User: The target is hypoxanthine phosphoribosyltransferase: MERDLQKVLIAEEEIRIKVRELGEIITRDYQGQELLVVGILKGSVVFMGDLIREIKLPLQIDFMEVSSYGGKTTESSGAVRILKDLERNVEGQNILIVEDIIDTGLTLSYLLDILRARKPGSIKVCTFLNKPSRRKVNLQADYNGYDIPDEFVVGYGLDYGEHYRNLPYVAVLKPEMYT
The starting binder is a nanobody: QVQLVETGGGLVQPGGSLRLSCTASGFTSDDVYYRWVRQAPGKGLEWLSGIFVSTGSKTYADSVKGRFTISRDNAKNTLYLQMNSLQPDDTAVYFCAAREQYYDDDGYLVISPSYWGQGTQVTVSS

Predicted complex (target, then binder):
């Protein structure tokens, strides 16, 4: 697994420090408020698990999972299928969406449309990784871990072919592994 | 085919008001989510407001809350955006957008791609 990597981009200790910083900021911002933290499956699971232990407030968790919806057409239909939706009504709730990475922002944009229609009290986004050069929609996270270059990254929940999620760091995958 | 056509854009003085309309046709589902989105010169798309037809639920971005009102006339299949207290930084192309949603044979919620109108220009200037 390590032989497939070009370089380590963010080391395990750097991740721990950043997650603690984010948790402290979020704790301060939400003091005295109810918080629902929503992880976007599957990639956010590692980051969210670490982050919520650094948010020193009562909170609830939930998850969403989406996939592209294949139609009969020769092109992508552009539709999405909600494989897992939230378990309860979010009207009036303060939602914090947790992503592993935002690159184009297309999936997150769809999820924000859905959630806004449900009248939450507030909705904010926390991402561990950000590729602003890849952005296709006007979308910025409210809490951002790292801006990274346009490289193929794995680890800390990010995968290629369901591999590498368990790496305790973020690494760049060698081009020959995905070309 | 789904079509969305915006009208009602134009030039207005600061502090003024304007009402945008969006005429919609070609939807086959009762579960439609309409939105107003704008793009100021040199900027990305900014979501402003949404309305879910089946529930009548309305939402607003903080930047327009209290100034803009989304509404829909079901008989005319027309979506409206009433814009009050307009300022120069509200200058943008305003788009009507929509998504259909439905449950597939396996019971999962499916959400269509966004359908977009061509946009209508709003200019706030003295």
């Amino acid at each position: 697994m390590e032989r497939d990597l070009q370089k380590v981009l963010i080391a395990e200790e750097e991740i721990r420090i950043k997650v603690r910083e984010l948790g402290e900021i979020i704790t301060r911002d939400y003091q005295g408020q109810e918080l629902l933290v929503v992880g976007i499956l599957k990639g956010s699971v590692v980051f969210m698990g670490d982050l919520i232990r650094e948010i020193k407030l009562p909170l609830q968790i939930d998850f969403m999972e989406v996939s592209s919806y294949g139609g009969k057409t020769t092109e992508s239909s552009g539709a999405v299928r909600i494989l897992k939706d939230l378990e309860r009504n979010v009207e009036g709730q303060n939602i914090l969406i947790v992503e592993d990475i935002i690159d184009t922002g297309l999936t997150l944009s769809y999820l924000l449309d859905i959630l806004r229609a449900r009248k939450p009290g507030s909705i904010k986004v926390c991402t561990f990784l950000n590729k602003p050069s890849r952005r296709k929609v006007n979308l910025q996270a409210d809490y951002n871990g790292y801006d990274i270059p346009d490289e193929f990254v794995v680890g800390y929940g990010l995968d290629y072919g369901e591999h590498y999620r368990n790496l305790p760091y973020v690494a760049v995958l060698k081009p020959e592994m995905y070309t | 085919q789904v079509q969305l056509v915006e009208t009602g854009g134009g030039l207005v003085q600061p502090g003024g008001s304007l009402r945008l309309s969006c005429t919609a046709s070609g939807f086959t589902s009762d579960d439609v989510y309409y939105r107003w989105v704008r793009q100021a010169p040199g900027k990305g798309l900014e979501w402003l407001s949404g309305i879910f037809v089946s529930t009548g639920s309305k939402t607003y971005a903080d930047s327009v809350k209290g100034r803009f009102t989304i509404s829909r006339d079901n008989a005319k299949n027309t979506l409206y955006l009433q814009m009050n207290s307009l300022q120069p930084d509200d200058t943008a192309v305003y788009f009507c957008a929509a998504r259909e949603q439905y449950y597939d044979d396996d019971g999962y919620l499916v959400i269509s791609p966004s359908y977009w109108g061509q946009g209508t220009q709003v200019t706030v200037s003295s």
Where do the two meet?

Advisor: All structures here are modeled, so every effect on binding is a prediction, not a measurement. Numbering runs sequentially along each chain, without an antibody scheme.

The site combines a target strand, Gly78 to Leu83, a helix carrying Tyr110, Asp113, Ile114, Arg116 and Ala117, and nearby loops. The binder's CDR3 pairs with the strand through backbone hydrogen bonds and also reaches the helix, where CDR1, CDR2 and framework Trp47 rest. Binder Arg35 and Arg99 form salt bridges with target Asp113, as do binder Asp104 and Asp106 with target Arg81.

User: What does Tyr33→Leu do in the binder's CDR1?

Advisor: Predicted affinity rises, and this mutant becomes the reference, the design that replacements are built on and compared with. Like tyrosine, leucine lies against target Asp113 and Ala117, while binder Asp104 gains contact with target Tyr69. A smaller, aliphatic side chain may fit this helix face better.

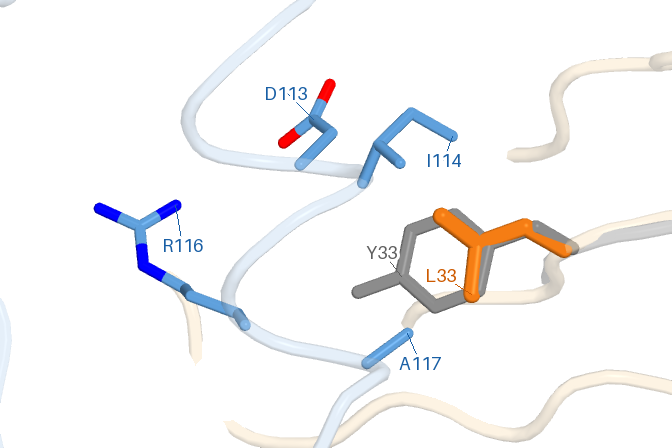
Tyr33→Leu is shown with the old side chain in gray, the new one in orange, and target Asp113, Ile114, Arg116 and Ala117 in blue. Only one of the repeated predictions is pictured each time, with dashes for its possible hydrogen bonds; the discussion ignores those that don't recur across predictions.

User: What about Leu33→His?

Advisor: It is computed to be strongly unfavorable, so Leu33 stays. The mutant cannot be placed reliably on the target, which leaves its contacts unknown. A polar ring may be a poor substitute for leucine against target Asp113 and Ala117.

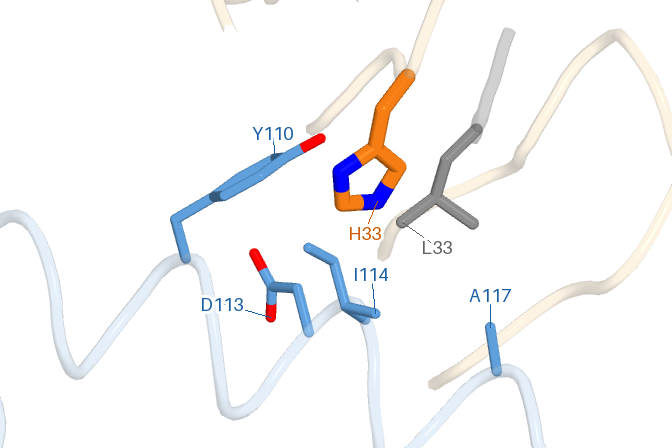
Leu33→His appears with target Tyr110, Asp113, Ile114 and Ala117.

User: How does Arg99→Tyr fare in CDR3?

Advisor: Predicted affinity falls sharply. Arginine lies against target Tyr110 and pairs its charge with target Asp113. The mutant has no trustworthy bound model, but neutral tyrosine cannot form that salt bridge, a plausible reason for the loss.

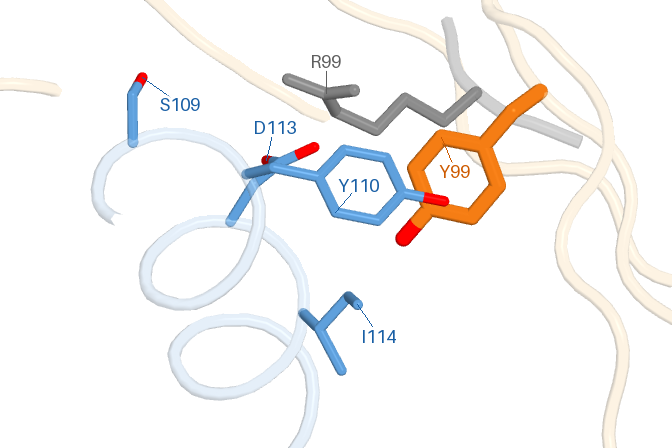
Arg99→Tyr is drawn beside target Ser109, Tyr110, Asp113 and Ile114.

User: And Ile111→Val, in the same loop?

Advisor: The replacement is computed to be about neutral, and the reference keeps isoleucine. Valine retains the backbone hydrogen bond to target Val80 and contact with Ile114, but loses target Ile82 and Tyr110. Binder Asp104 also leaves target Tyr69. The preserved backbone pairing may be why the shorter side chain is tolerated.

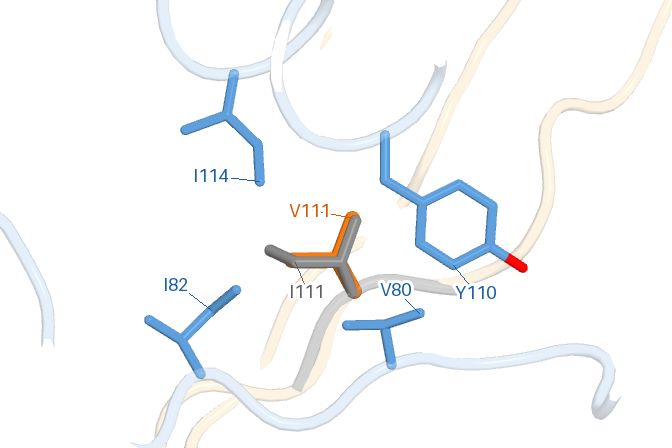
Ile111→Val is shown among target Val80, Ile82, Tyr110 and Ile114.

User: What happens with Tyr108→Arg in CDR3?

Advisor: Predicted affinity falls, so tyrosine remains. Both side chains rest on target Arg81 and Leu83, so the contacts alone do not explain it. Placing a positive charge beside the target's arginine could be the cost.

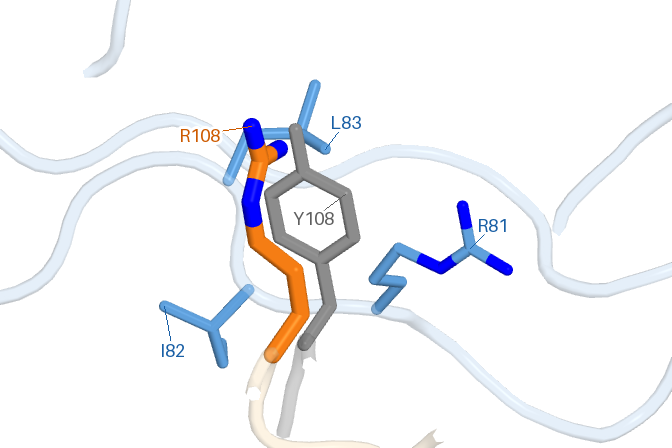
Tyr108→Arg appears with target Arg81, Ile82 and Leu83.

User: Back in CDR1, what does Leu33→Val give?

Advisor: A large fall in predicted affinity. No dependable binding arrangement emerges to compare with leucine's contacts at target Asp113 and Ala117. Valine is also hydrophobic, but it is shorter and branches nearer the backbone, suggesting that reach and shape matter here.

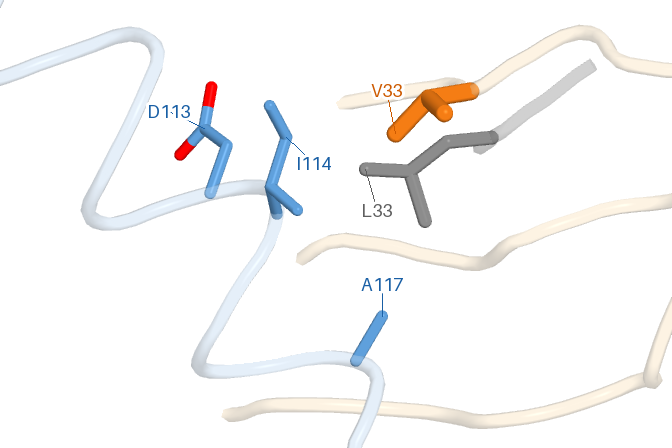
Leu33→Val is drawn with target Asp113, Ile114 and Ala117.

User: What about Ser57→Phe in CDR2?

Advisor: It is computed to be unfavorable and is not kept. In the reference, serine only grazes target Ala117 and Lys119. Phenylalanine presses against both and against target Arg116, but binder Arg35 loses its packing with target Asp113. The added bulk may disturb how the binder sits on the helix.

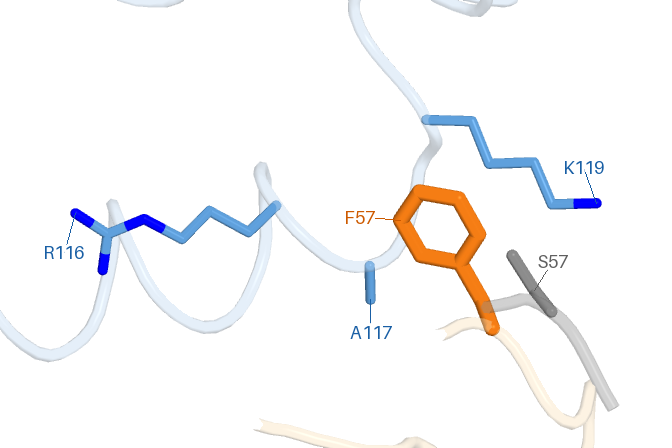
Ser57→Phe is shown beside target Arg116, Ala117 and Lys119.

User: How does Tyr102→Trp in CDR3 compare?

Advisor: It is computed to be favorable, so the reference now carries Leu33 and Trp102. Tyrosine hardly reaches target Tyr69, whereas the larger indole settles against it. That aromatic contact seems to outweigh the loss of the salt bridge between binder Asp106 and target Arg81.

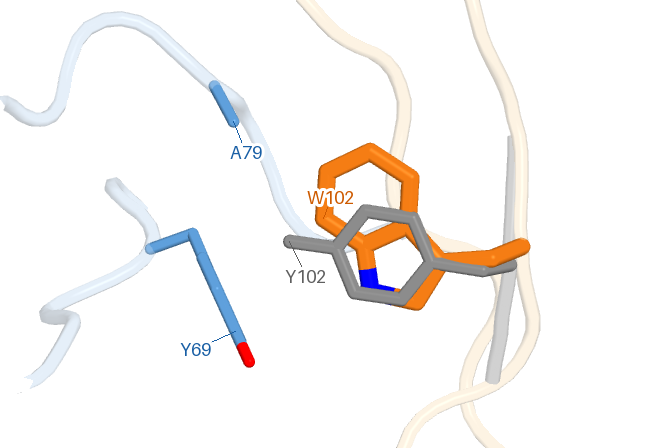
Tyr102→Trp appears with target Tyr69 and Ala79.

User: What does Thr59→Trp do in CDR2?

Advisor: Predicted affinity falls, and threonine stays. Threonine contacts target Ala117 and Lys119; tryptophan keeps Ala117 but trades Lys119 for Arg116. Binder Leu33 also loses the contact with target Ile114 that it makes in this reference. The large ring may shift the neighboring packing.

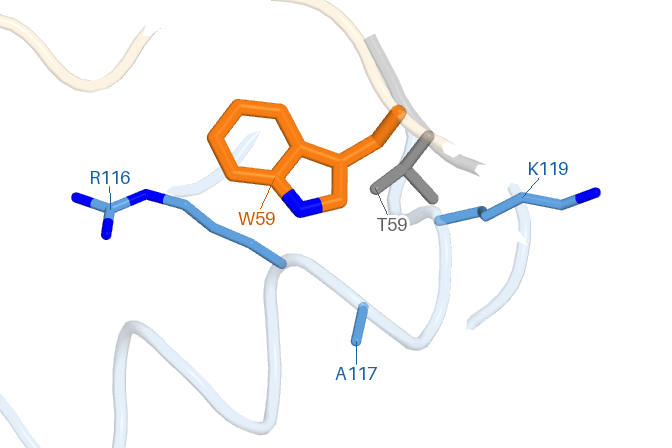
Thr59→Trp is drawn with target Arg116, Ala117 and Lys119.

User: And Arg99→Phe in CDR3?

Advisor: This mutant is computed to be unfavorable. Phenylalanine still touches target Asp113, but the salt bridge and the contact with target Tyr110 disappear. Binder Leu33 loses target Asp113 and Ile114, and binder Thr59 loses target Ala117. Binder Asp106 regains its bridge to target Arg81, apparently too little to offset the losses along the helix.

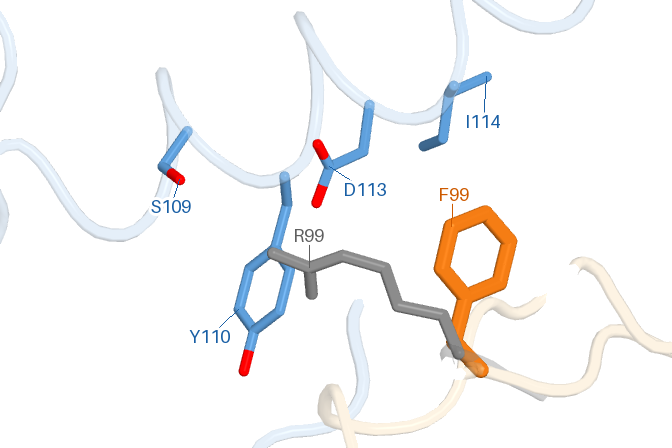
Arg99→Phe is shown with target Ser109, Tyr110, Asp113 and Ile114.

User: What follows from Lys58→Glu in CDR2?

Advisor: Predicted affinity is essentially unchanged, and the reference keeps lysine. Either side chain merely brushes target Lys119, and glutamate forms no salt bridge with it. The position seems too peripheral for a charge reversal to matter.

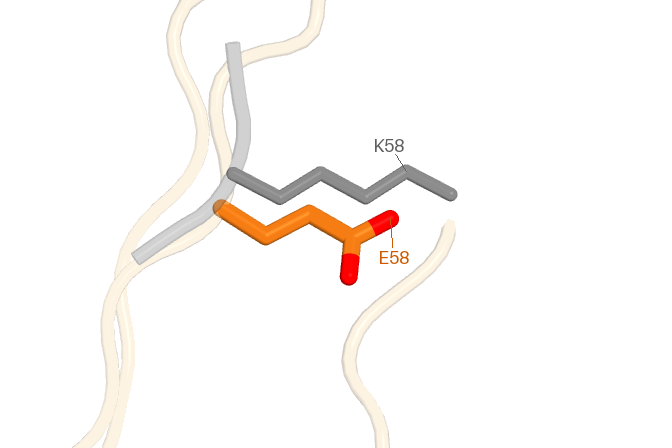
Lys58→Glu is shown with no target residue near enough to draw.

User: What does Ser57→Phe do with Trp102 present?

Advisor: Predicted affinity falls steeply. Serine's faint contacts with target Ala117 and Lys119 become fuller ones, and binder Asp106 recovers its bridge to target Arg81. However, binder Leu33 loses target Ile114 and Ala117, and framework Leu45 stops packing against target Asn138. In both backgrounds, the ring appears to gain local contact at the expense of fit elsewhere.

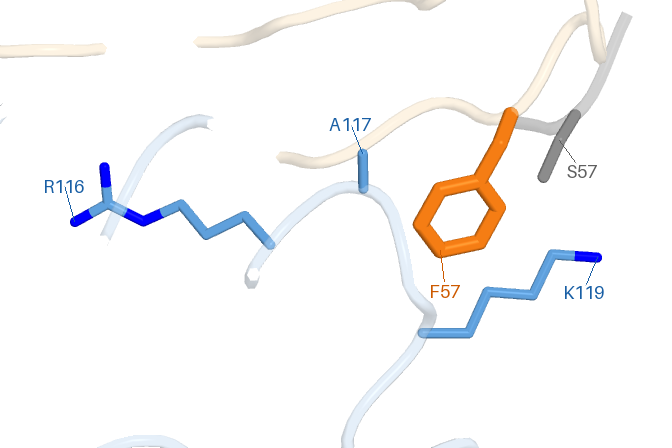
Ser57→Phe appears alongside target Arg116, Ala117 and Lys119.

User: How about Thr59→Asp?

Advisor: It is computed to be unfavorable. Threonine's packing against target Ala117 and Lys119 gives way to glancing contact with target Arg116 and Pro120, with no salt bridge despite the basic residues nearby. Together with the tryptophan mutant, this suggests a preference for a small, uncharged side chain.

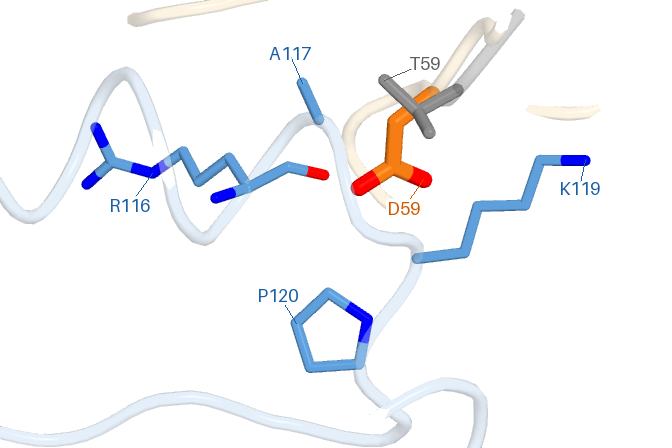
Thr59→Asp is drawn with target Arg116, Ala117, Lys119 and Pro120.

User: What is the effect of Arg99→Ile?

Advisor: Predicted affinity falls a long way. Isoleucine contacts target Ile114 instead of Tyr110 and Asp113. Binder Leu33 loses target Ile114, and binder Ile111 loses target Tyr110. Tyrosine, phenylalanine and isoleucine all remove the positive charge, so the salt bridge probably supplies something their nonpolar surfaces cannot.

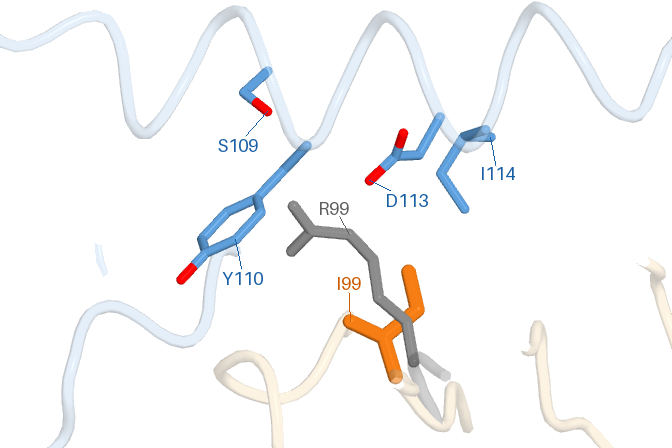
Arg99→Ile appears beside target Ser109, Tyr110, Asp113 and Ile114.

User: What if Leu33→Tyr restores the starting residue?

Advisor: The reversal is computed to be unfavorable. Tyrosine keeps target Asp113 and Ala117 but misses Ile114, and binder Ile111 loses target Tyr110. The predictions thus prefer leucine with or without Trp102, perhaps because it fits the helix better than the rings or the shorter valine.

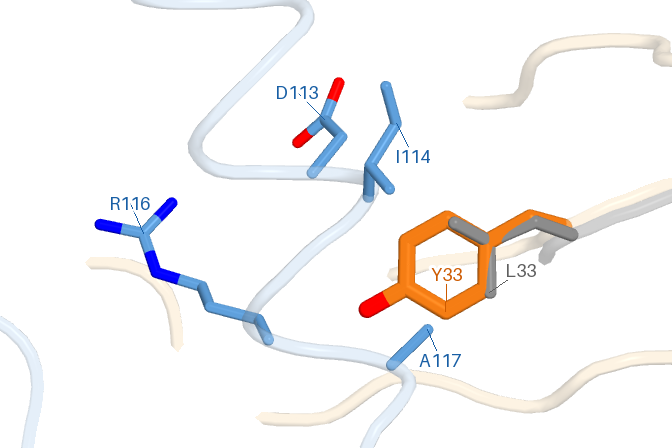
Leu33→Tyr is shown with target Asp113, Ile114, Arg116 and Ala117.

User: And Phe52→Leu in CDR2?

Advisor: Predicted affinity rises, making this mutant the reference. Both side chains lie against target Ala117, and binder Leu33 loses contact with target Ile114, so the contacts do not account for the gain. Leucine may simply be easier to accommodate beside the helix.

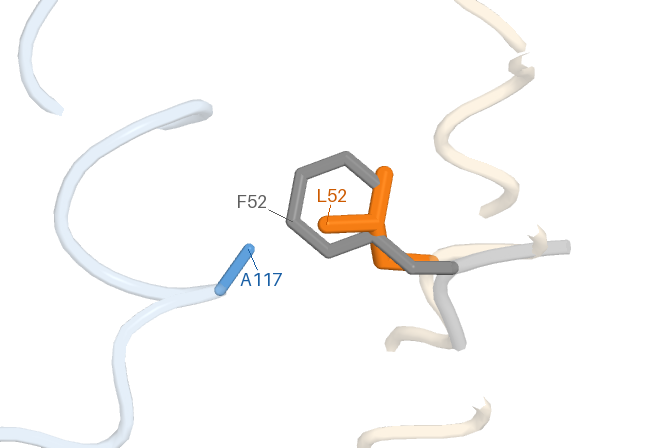
Phe52→Leu is drawn next to target Ala117.

User: Which design ranks highest overall?

Advisor: The one combining Tyr33→Leu, Phe52→Leu and Tyr102→Trp, with a confidently modeled interface and a predicted affinity far above that of the start.

Its sequence is: QVQLVETGGGLVQPGGSLRLSCTASGFTSDDVLYRWVRQAPGKGLEWLSGILVSTGSKTYADSVKGRFTISRDNAKNTLYLQMNSLQPDDTAVYFCAAREQWYDDDGYLVISPSYWGQGTQVTVSS

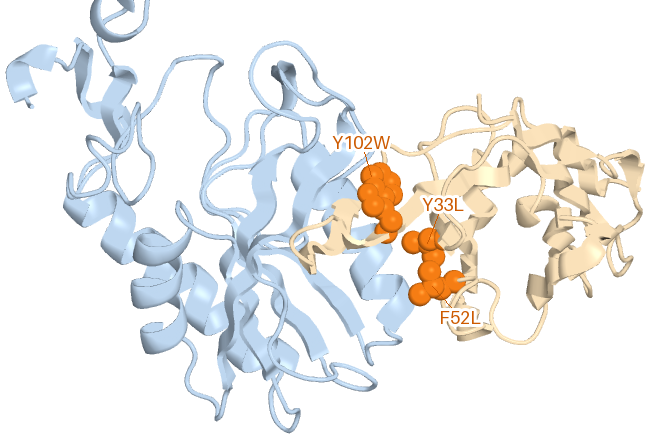
The whole complex shows the target in pale blue and the binder in pale orange, with binder Leu33, Leu52 and Trp102 as orange spheres.

User: What does this target want from a binder?

Advisor: On the helix, the predictions favor positive charge facing target Asp113, supplied by binder Arg99 and by Arg35, which these mutants leave untested. Around target Ala117, they favor leucine at binder positions 33 and 52, and small, neutral residues at 57 and 59. In the top design, binder Ser57 hydrogen bonds to that alanine's backbone.

Along the strand, the favored design pairs the backbones of binder Leu109 and Ile111 with target Ile82 and Val80, and valine is tolerated at 111. It places binder Tyr108 over target Arg81 and Leu83, binder Asp104 in a salt bridge with that arginine, and the broad aromatic ring of binder Trp102 against target Tyr69.

In the binder, the predictions disfavor removing the charge at 99, histidine, valine or tyrosine at 33, arginine at 108, aspartate at 59, and bulky rings at 57 or 59, where a new local contact comes with lost packing elsewhere.